# Nanobody mutations against a methylated-DNA-protein-cysteine methyltransferase-like protein

The target, a methyltransferase-like protein from Gammaproteobacteria: MDGGGARTPVTAKKFTDAARRREMLYAALAQVPAGKVVTYGQLAELAGLGRAARWVGTQLSNLPDDSRLPWHRVINQAGRLSVPEGSESWLEQCQRLRCEGVQVSNGRVSLPRYRWQP

The starting nanobody, numbered sequentially rather than by an antibody scheme: QVQLVESGGGLVQAGGSLRLSCAASGFISSNVILHWYRQAPGKEREWVAAIMLSDGLTHYADSVKGRFTISRDNAKNTVYLQMNSLKPEDTAVYYCNVKEYLSGTDYYEYWGQGTQVTVSS

A model of the two together, with the target as the first chain:
């Protein structure tokens, strides 16, 4: 049967992928080791999501407060923490990275030094 | 065993000052953030301020910046929240909260019982 076995509207697309894509993201994030960081774009590629850095950022911002996923290891392409400087999340990200031996100075992390290269 | 004891709440007129205390002891790690949160009746808990005990750096929510100051007395294992220029909207139960980090992903969280601050107009 050619693709014509489906009689759905030509433009209709369900949101069936979202939960699966989140699981792919979480699995990739869980693999980032302590003492290393990745960028949002790099994480999207590692998760098999292609160019999805913005979507990744949105998903990470929606994590529950008690999440054990290492969201703190994800920073932007400029080597900066993306959360507002001095905010509660900024403080937590800084402290978590420092616990892992990552130098954080004024919200900046050296990507040449700390970027995970699997 | 970790212990958190808040004190210093009370009734004060608008424009007045109060100093809250959080006596915090028994940690096994130096990687500790001490937070102040507050919660007014019928509202969600709101972050107010924090101090990173490892380096003493302090941070504040925009709503309290310039009016509230965190300080620390290491000899007494006590963190203070000095609240100046108080407004009726600062009325809330104030909570001391501590996150003690054992690693970047493993931490213990502790909450005090809270202390009531009431600012009358």
């Amino acid at each position: 049967m050619d693709g014509g076995g489906a009689r759905t509207p030509v433009t209709a697309k369900k949101f069936t992928d979202a939960a699966r894509r989140r699981e792919m993201l979480y699995a990739a994030l869980a693999q980032v080791p302590a003492g290393k960081v990745v960028t949002y774009g790099q994480l999207a590629e590692l998760a098999g999501l292609g160019r999805a850095a913005r979507w990744v950022g949105t998903q990470l911002s929606n994590l529950p407060d008690d999440s054990r996923l290492p969201w703190h290891r994800v920073i932007n392409q400029a080597g900066r923490l993306s959360v507002p400087e001095g905010s509660e999340s900024w403080l937590e990200q800084c402290q978590r990275l420092r616990c892992e031996g990552v130098q954080v100075s004024n919200g900046r992390v050296s990507l040449p030094r700390y970027r995970w290269q699997p | 065993q970790v212990q958190l004891v808040e004190s210093g709440g009370g009734l004060v007129q608008a424009g007045g000052s109060l100093r809250l205390s959080c006596a915090a002891s028994g940690f096994i790690s130096s990687n500790v953030i001490l937070h102040w949160y507050r919660q007014a009746p019928g509202k969600e808990r709101e972050w107010v301020a924090a101090i990173m005990l490892s380096d003493g750096l302090t941070h504040y929510a925009d709503s309290v910046k310039g009016r509230f100051t965190i300080s620390r007395d290491n000899a007494k294992n006590t963190v203070y929240l000095q609240m100046n220029s108080l407004k009726p909207e600062d009325t809330a139960v104030y909570y001391c909260n501590v996150k003690e980090y054992l690693s970047g992903t493993d931490y213990y969280e502790y909450w005090g019982q809270g202390t009531q601050v009431t600012v009358s107009s």

All structures and outcomes here are computed, not measured.

## 1. Gly104Leu

Gly104Leu, in CDR3, lowers predicted affinity. The glycine only grazes the target's His72, Arg96 and Glu100, and with leucine the nanobody cannot be placed reliably, so contacts offer no explanation. The starting design remains the running best.

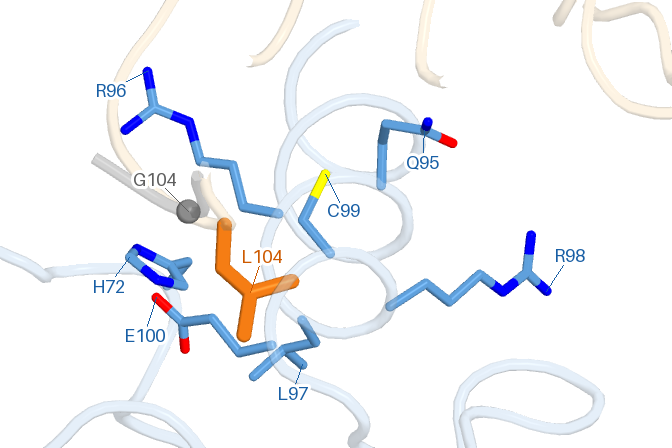
Gly104Leu overlaid on the earlier pose near target His72, Arg96 and Glu100, with the old side chain gray, the new one orange and target residues blue. These views use one predicted model apiece and draw its polar contacts as dashes; the discussion ignores those that don't recur across predictions.

## 2. Val32Thr

With Val32Thr in CDR1, the modelled interaction gets stronger. Either side chain just brushes target Gln95, but in CDR2, Met52 now meets target Cys94 and Ser54 hydrogen-bonds to target Arg98. Threonine, similar in shape but polar, may act indirectly by adjusting the loops. This candidate becomes the running best.

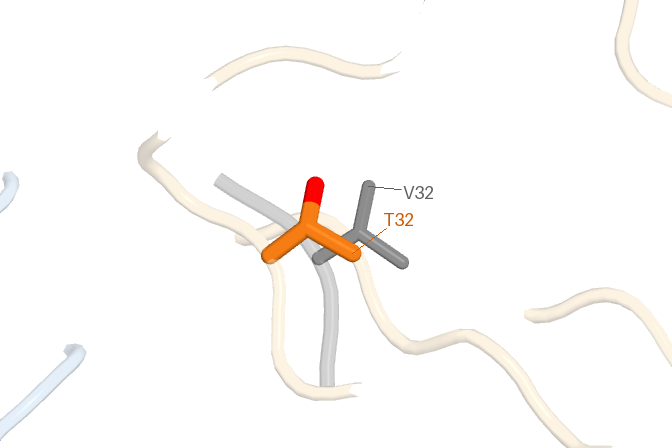
Val32Thr, with no target residue near enough to draw.

## 3. Gly104Trp

Gly104Trp is disfavored by the calculation. Glycine's backbone hydrogen-bonds to target Glu100, whereas tryptophan lies against Arg68, Leu69, Pro70, His72 and Glu100 without that bond. The binder's Ser54 and Thr105 also lose hydrogen bonds, although Tyr101 gains one. Together with the leucine result, this suggests that CDR3 needs glycine's smallness or flexibility here.

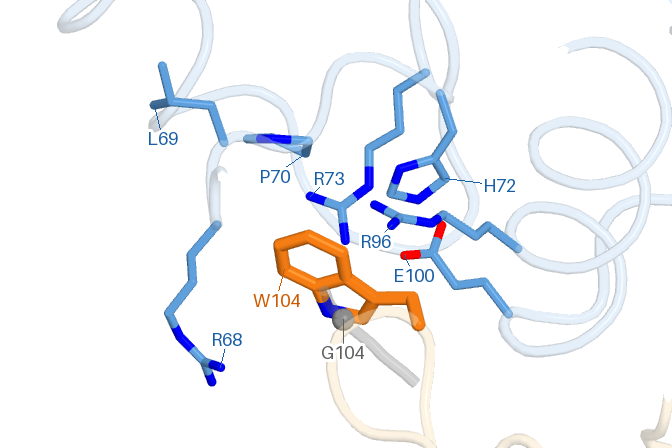
Gly104Trp among target Arg68, Leu69, Pro70, His72 and Glu100.

## 4. Glu109Arg

Predicted affinity is higher with Glu109Arg in CDR3. Neither residue makes lasting contact with the target, but the binder's Lys99 gains a salt bridge to target Glu92. Removing a negative charge may free that lysine to pair across the interface. Gly104's backbone bond shifts from target Glu100 to Arg96, and the contacts gained with Val32Thr disappear. Arg109 joins Thr32 in the running best.

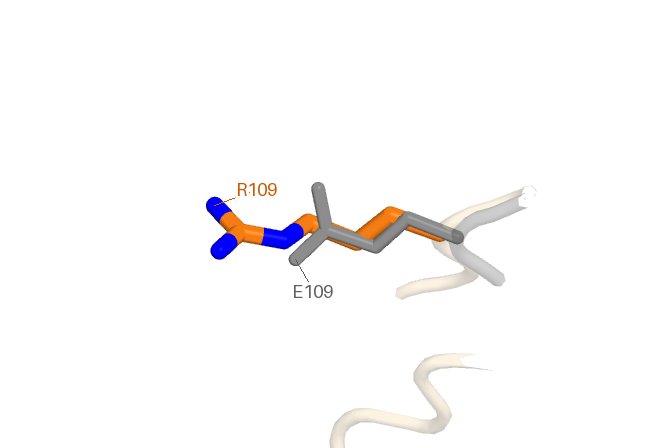
Glu109Arg, with no target residue within drawing range.

## 5. Met52Leu/Ser54Gly/Arg109Glu

The Met52Leu/Ser54Gly/Arg109Glu candidate is expected to be a much weaker binder. In CDR2, methionine reaches target Leu91 and Gln95, leucine reaches only Leu91, and glycine cannot make serine's hydrogen bond to Gln95. The salt bridges from binder Lys99 to Glu92 and from binder Asp55 to Arg98 also break. No single mutation can be blamed, and none is kept.

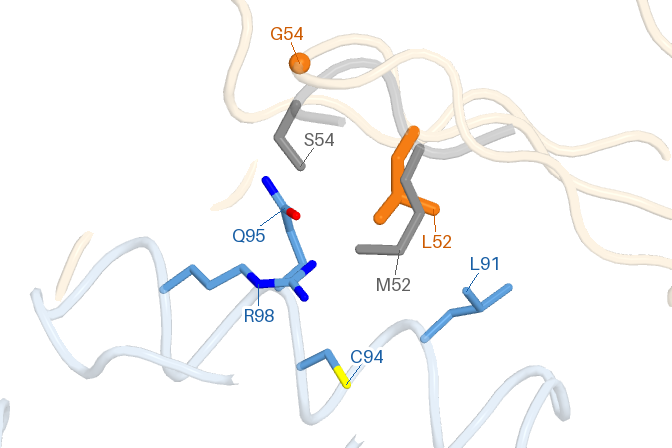
Met52Leu and Ser54Gly beside target Leu91, Gln95 and Arg98.

## 6. Met52Ile/Thr58Ser/Arg109Glu

Met52Ile/Thr58Ser/Arg109Glu makes the modelled interaction far weaker. Isoleucine retains target Leu91 but not Gln95, and binder position 58 stays off the interface. Ser54's bond to target Gln95 and Lys99's bridge to target Glu92 are again missing. These losses, shared with the previous candidate, plausibly account for the decline.

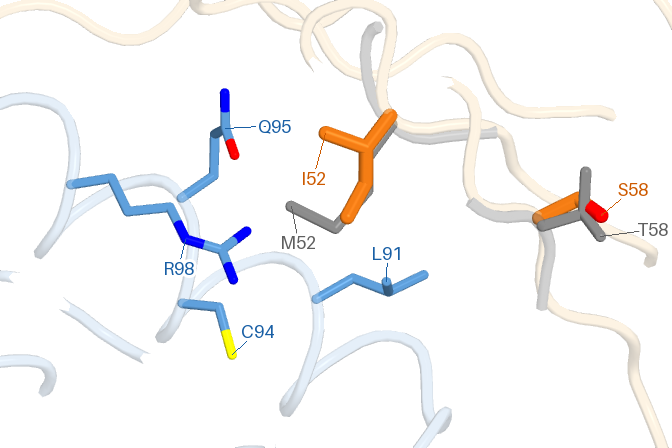
Met52Ile and Thr58Ser, with target Leu91, Gln95 and Arg98.

## 7. Ser30Asn

Ser30Asn leaves predicted affinity essentially unchanged. This CDR1 position has no stable contact with the target as either small polar residue. The running best keeps serine.

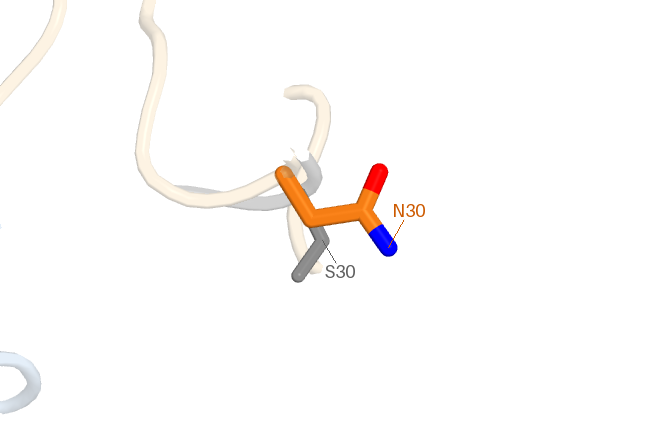
Ser30Asn, with no target residue close enough to show.

## 8. Tyr101Asp

The calculation strongly disfavors Tyr101Asp in CDR3. The tyrosine rests against Gln95, Arg96 and Cys99 on a target helix, while the aspartate variant has no dependable modelled position. A short, charged side chain probably cannot replace the ring's broad surface, and it may be repelled by target Glu92.

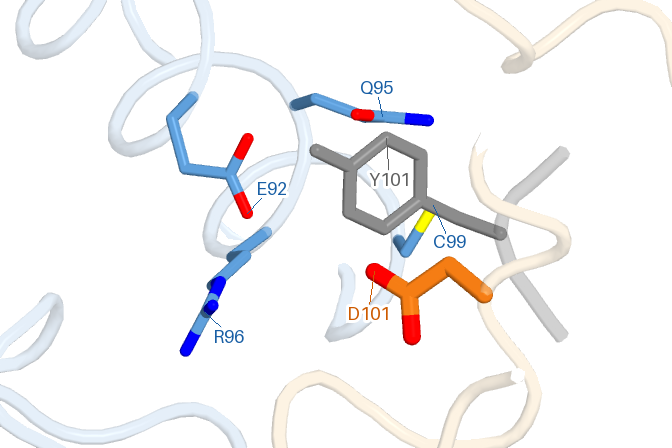
Tyr101Asp with target Glu92, Gln95, Arg96 and Cys99.

## 9. Ser103Arg

Predicted affinity drops with Ser103Arg. Serine only skims target Cys99, whereas arginine reaches Ala34 and Glu100 and hydrogen-bonds to the latter's backbone. However, the neighboring Gly104 loses its backbone bond to target Arg96. Accommodating the long side chain may cost CDR3 more than the new contacts return.

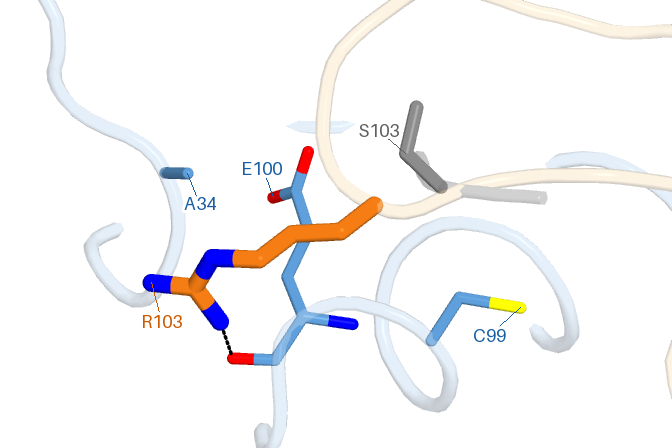
Ser103Arg near target Ala34, Cys99 and Glu100.

## 10. Met52Glu/Thr105Ile/Tyr107Asn

The calculation rates Met52Glu/Thr105Ile/Tyr107Asn about level with the running best, which stays. Glutamate gives up methionine's packing on target Leu91 and Gln95, and the binder's Asn31, Ser54 and Asp55 lose contacts too. In CDR3, Ile105 settles against target Arg68, which threonine only grazed, Tyr101 gains a hydrogen bond to target Glu92, and position 107 remains peripheral. Gains and losses may cancel.

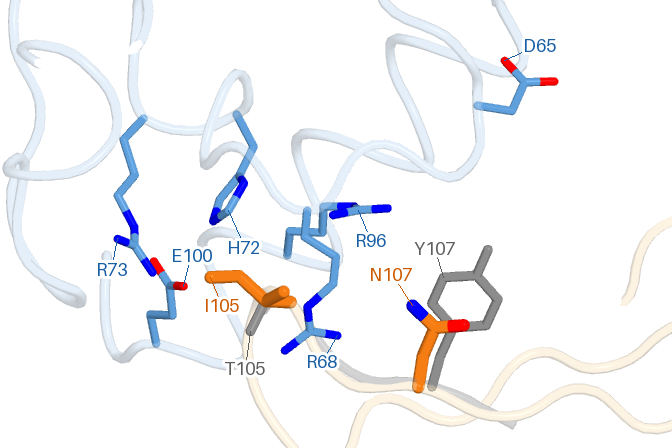
Thr105Ile and Tyr107Asn near target Asp65, Arg68 and Arg96.

## 11. Ile33Leu/Met52Asn/Tyr107Ser

Ile33Leu/Met52Asn/Tyr107Ser is expected to be a stronger binder. In CDR1, leucine covers target Leu91 and Gln95 as isoleucine did. Asn52 replaces methionine's packing with a hydrogen bond to Gln95, a natural pairing of amides, while Ser107 leaves the interface.

The binder's Tyr101 gains a hydrogen bond to target Glu92 but leaves Arg96, and Ser54 and Asp55 lose their polar links. This candidate alone cannot apportion the credit. All three mutations enter the running best.

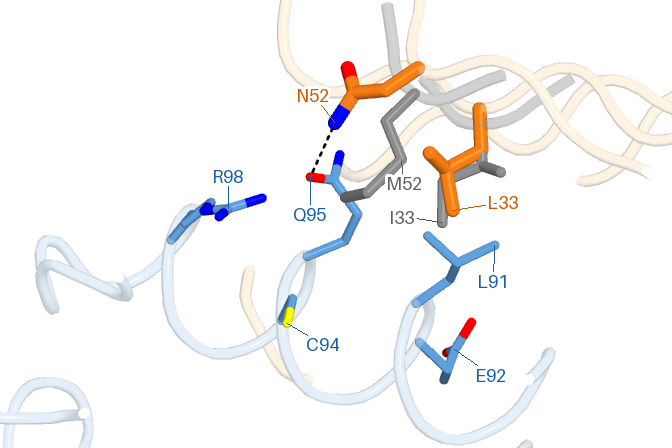
Ile33Leu and Met52Asn beside target Leu91, Glu92 and Gln95.

## 12. Leu33Ile

Reverting with Leu33Ile makes little difference to the modelled interaction. Isoleucine keeps the contact with target Gln95, though not Leu91. Either aliphatic side chain seems adequate, so Leu33 is unlikely to explain the previous gain. Leucine stays.

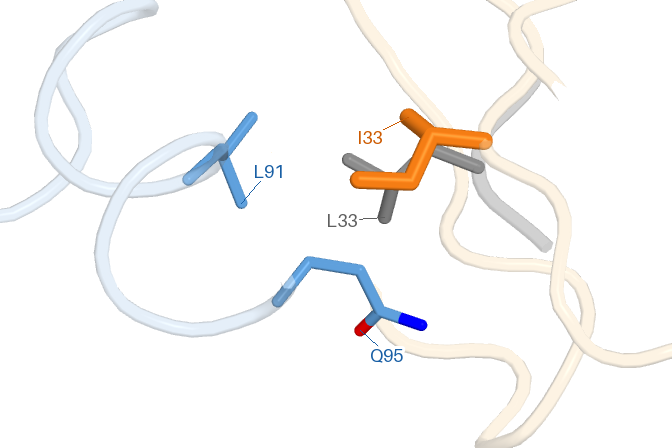
Leu33Ile next to target Leu91 and Gln95.

## 13. Ser30Asn

On the current running best, Ser30Asn lowers predicted affinity. Neither residue engages the target, so the contacts do not explain why a previously neutral mutation now carries a cost.

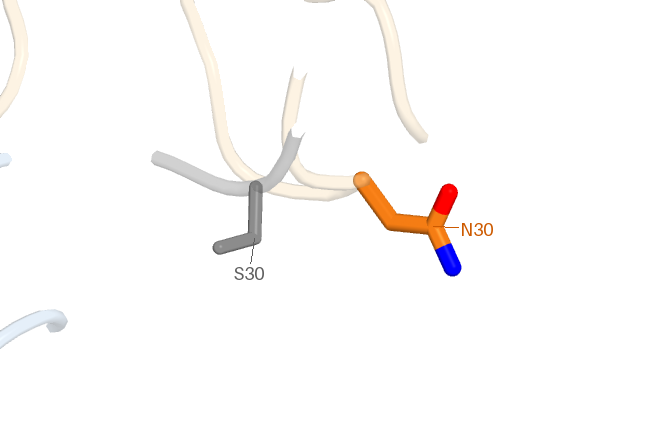
Ser30Asn, shown without target residues because none is nearby.

## 14. Asn52Met

Asn52Met weakens the modelled interaction sharply. Methionine lies against target Gln95 but cannot reproduce asparagine's hydrogen bond, and new bonds to Gln95 involving the backbones of binder Asn31 and Lys99 do not compensate. This single reversion isolates the value of Asn52 in the present background, probably as a polar partner for Gln95.

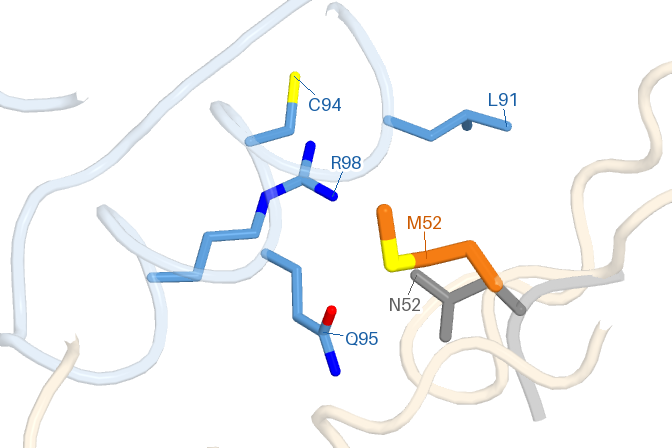
Asn52Met facing target Leu91, Cys94, Gln95 and Arg98.

## 15. Tyr101Ile

The Tyr101Ile candidate is expected to be a weaker binder. Isoleucine contacts target Gln95, Arg96 and Cys99 but loses tyrosine's packing and hydrogen bond with Glu92. Binder Asn52 also releases Gln95, although Asn31 and Ser107 form new bonds. Considering aspartate as well, the site appears to want both a broad surface and a hydrogen-bond donor.

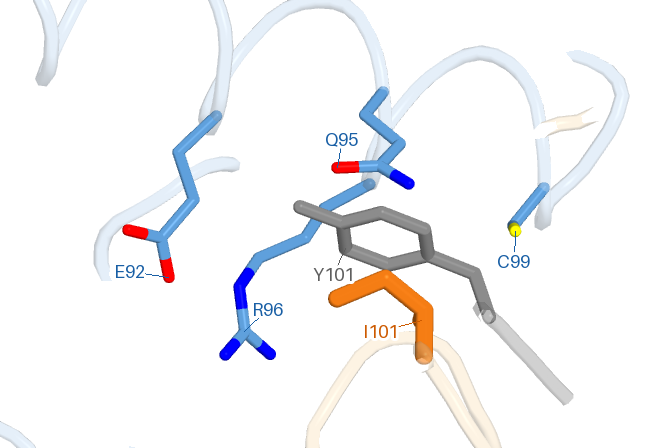
Tyr101Ile against target Glu92, Gln95, Arg96 and Cys99.

## 16. Ser30Asn/Asn52Met/Thr58Ser

Predicted affinity is much lower for Ser30Asn/Asn52Met/Thr58Ser. No trustworthy arrangement of the complex emerges, so new contacts cannot be read. The first two mutations are each disfavored alone on this running best, and the effect of Thr58Ser cannot be separated from theirs.

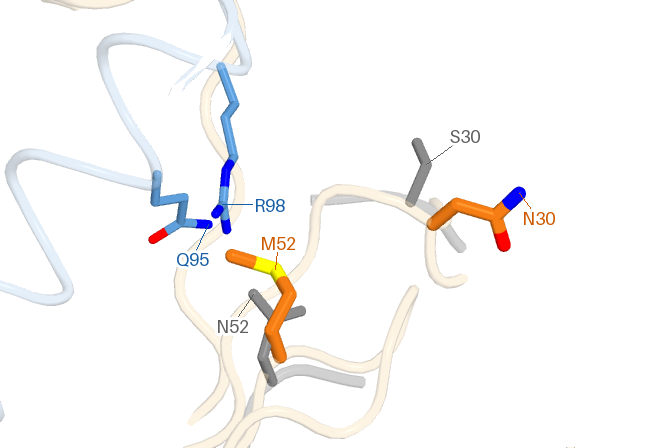
Asn52Met and Ser30Asn, with target Gln95 and Arg98.

## What the predictions favor

The best design overall is candidate 11, carrying Val32Thr/Ile33Leu/Met52Asn/Tyr107Ser/Glu109Arg. Its predicted affinity is far higher than the starting nanobody's, and its interface is modelled with moderate confidence.

Final sequence: QVQLVESGGGLVQAGGSLRLSCAASGFISSNTLLHWYRQAPGKEREWVAAINLSDGLTHYADSVKGRFTISRDNAKNTVYLQMNSLKPEDTAVYYCNVKEYLSGTDSYRYWGQGTQVTVSS

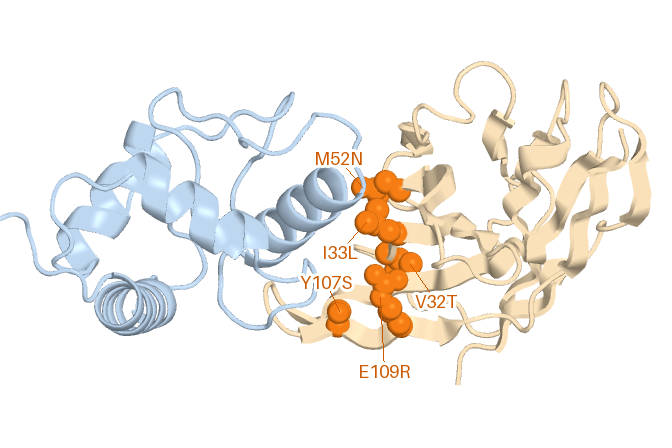
The final complex, with the target pale blue, the binder pale orange and side chains that differ from the start as orange spheres.

The predictions favor a binder that follows the target's helical face from Glu88 to Cys99. Target Gln95 is best served by asparagine at binder position 52, with leucine or isoleucine at 33. Target Glu92 pairs with Lys99 and with the hydroxyl of Tyr101, whose ring also covers Gln95 and Cys99. Away from the interface, threonine at 32 and arginine at 109 appear to help indirectly.

Other modelled contacts come from residues that are never mutated. Framework Tyr37 hydrogen-bonds to target Glu88, Trp47 and His59 cover target Leu91, and Asp106 forms a salt bridge with Arg68 in a target loop.

The calculation disfavors bulk at binder positions 103 and 104, aspartate or isoleucine in place of Tyr101, and a return to methionine at 52 or glutamate at 109. Larger side chains that touch more of this target are not favored when they displace its hydrogen bonds with the binder.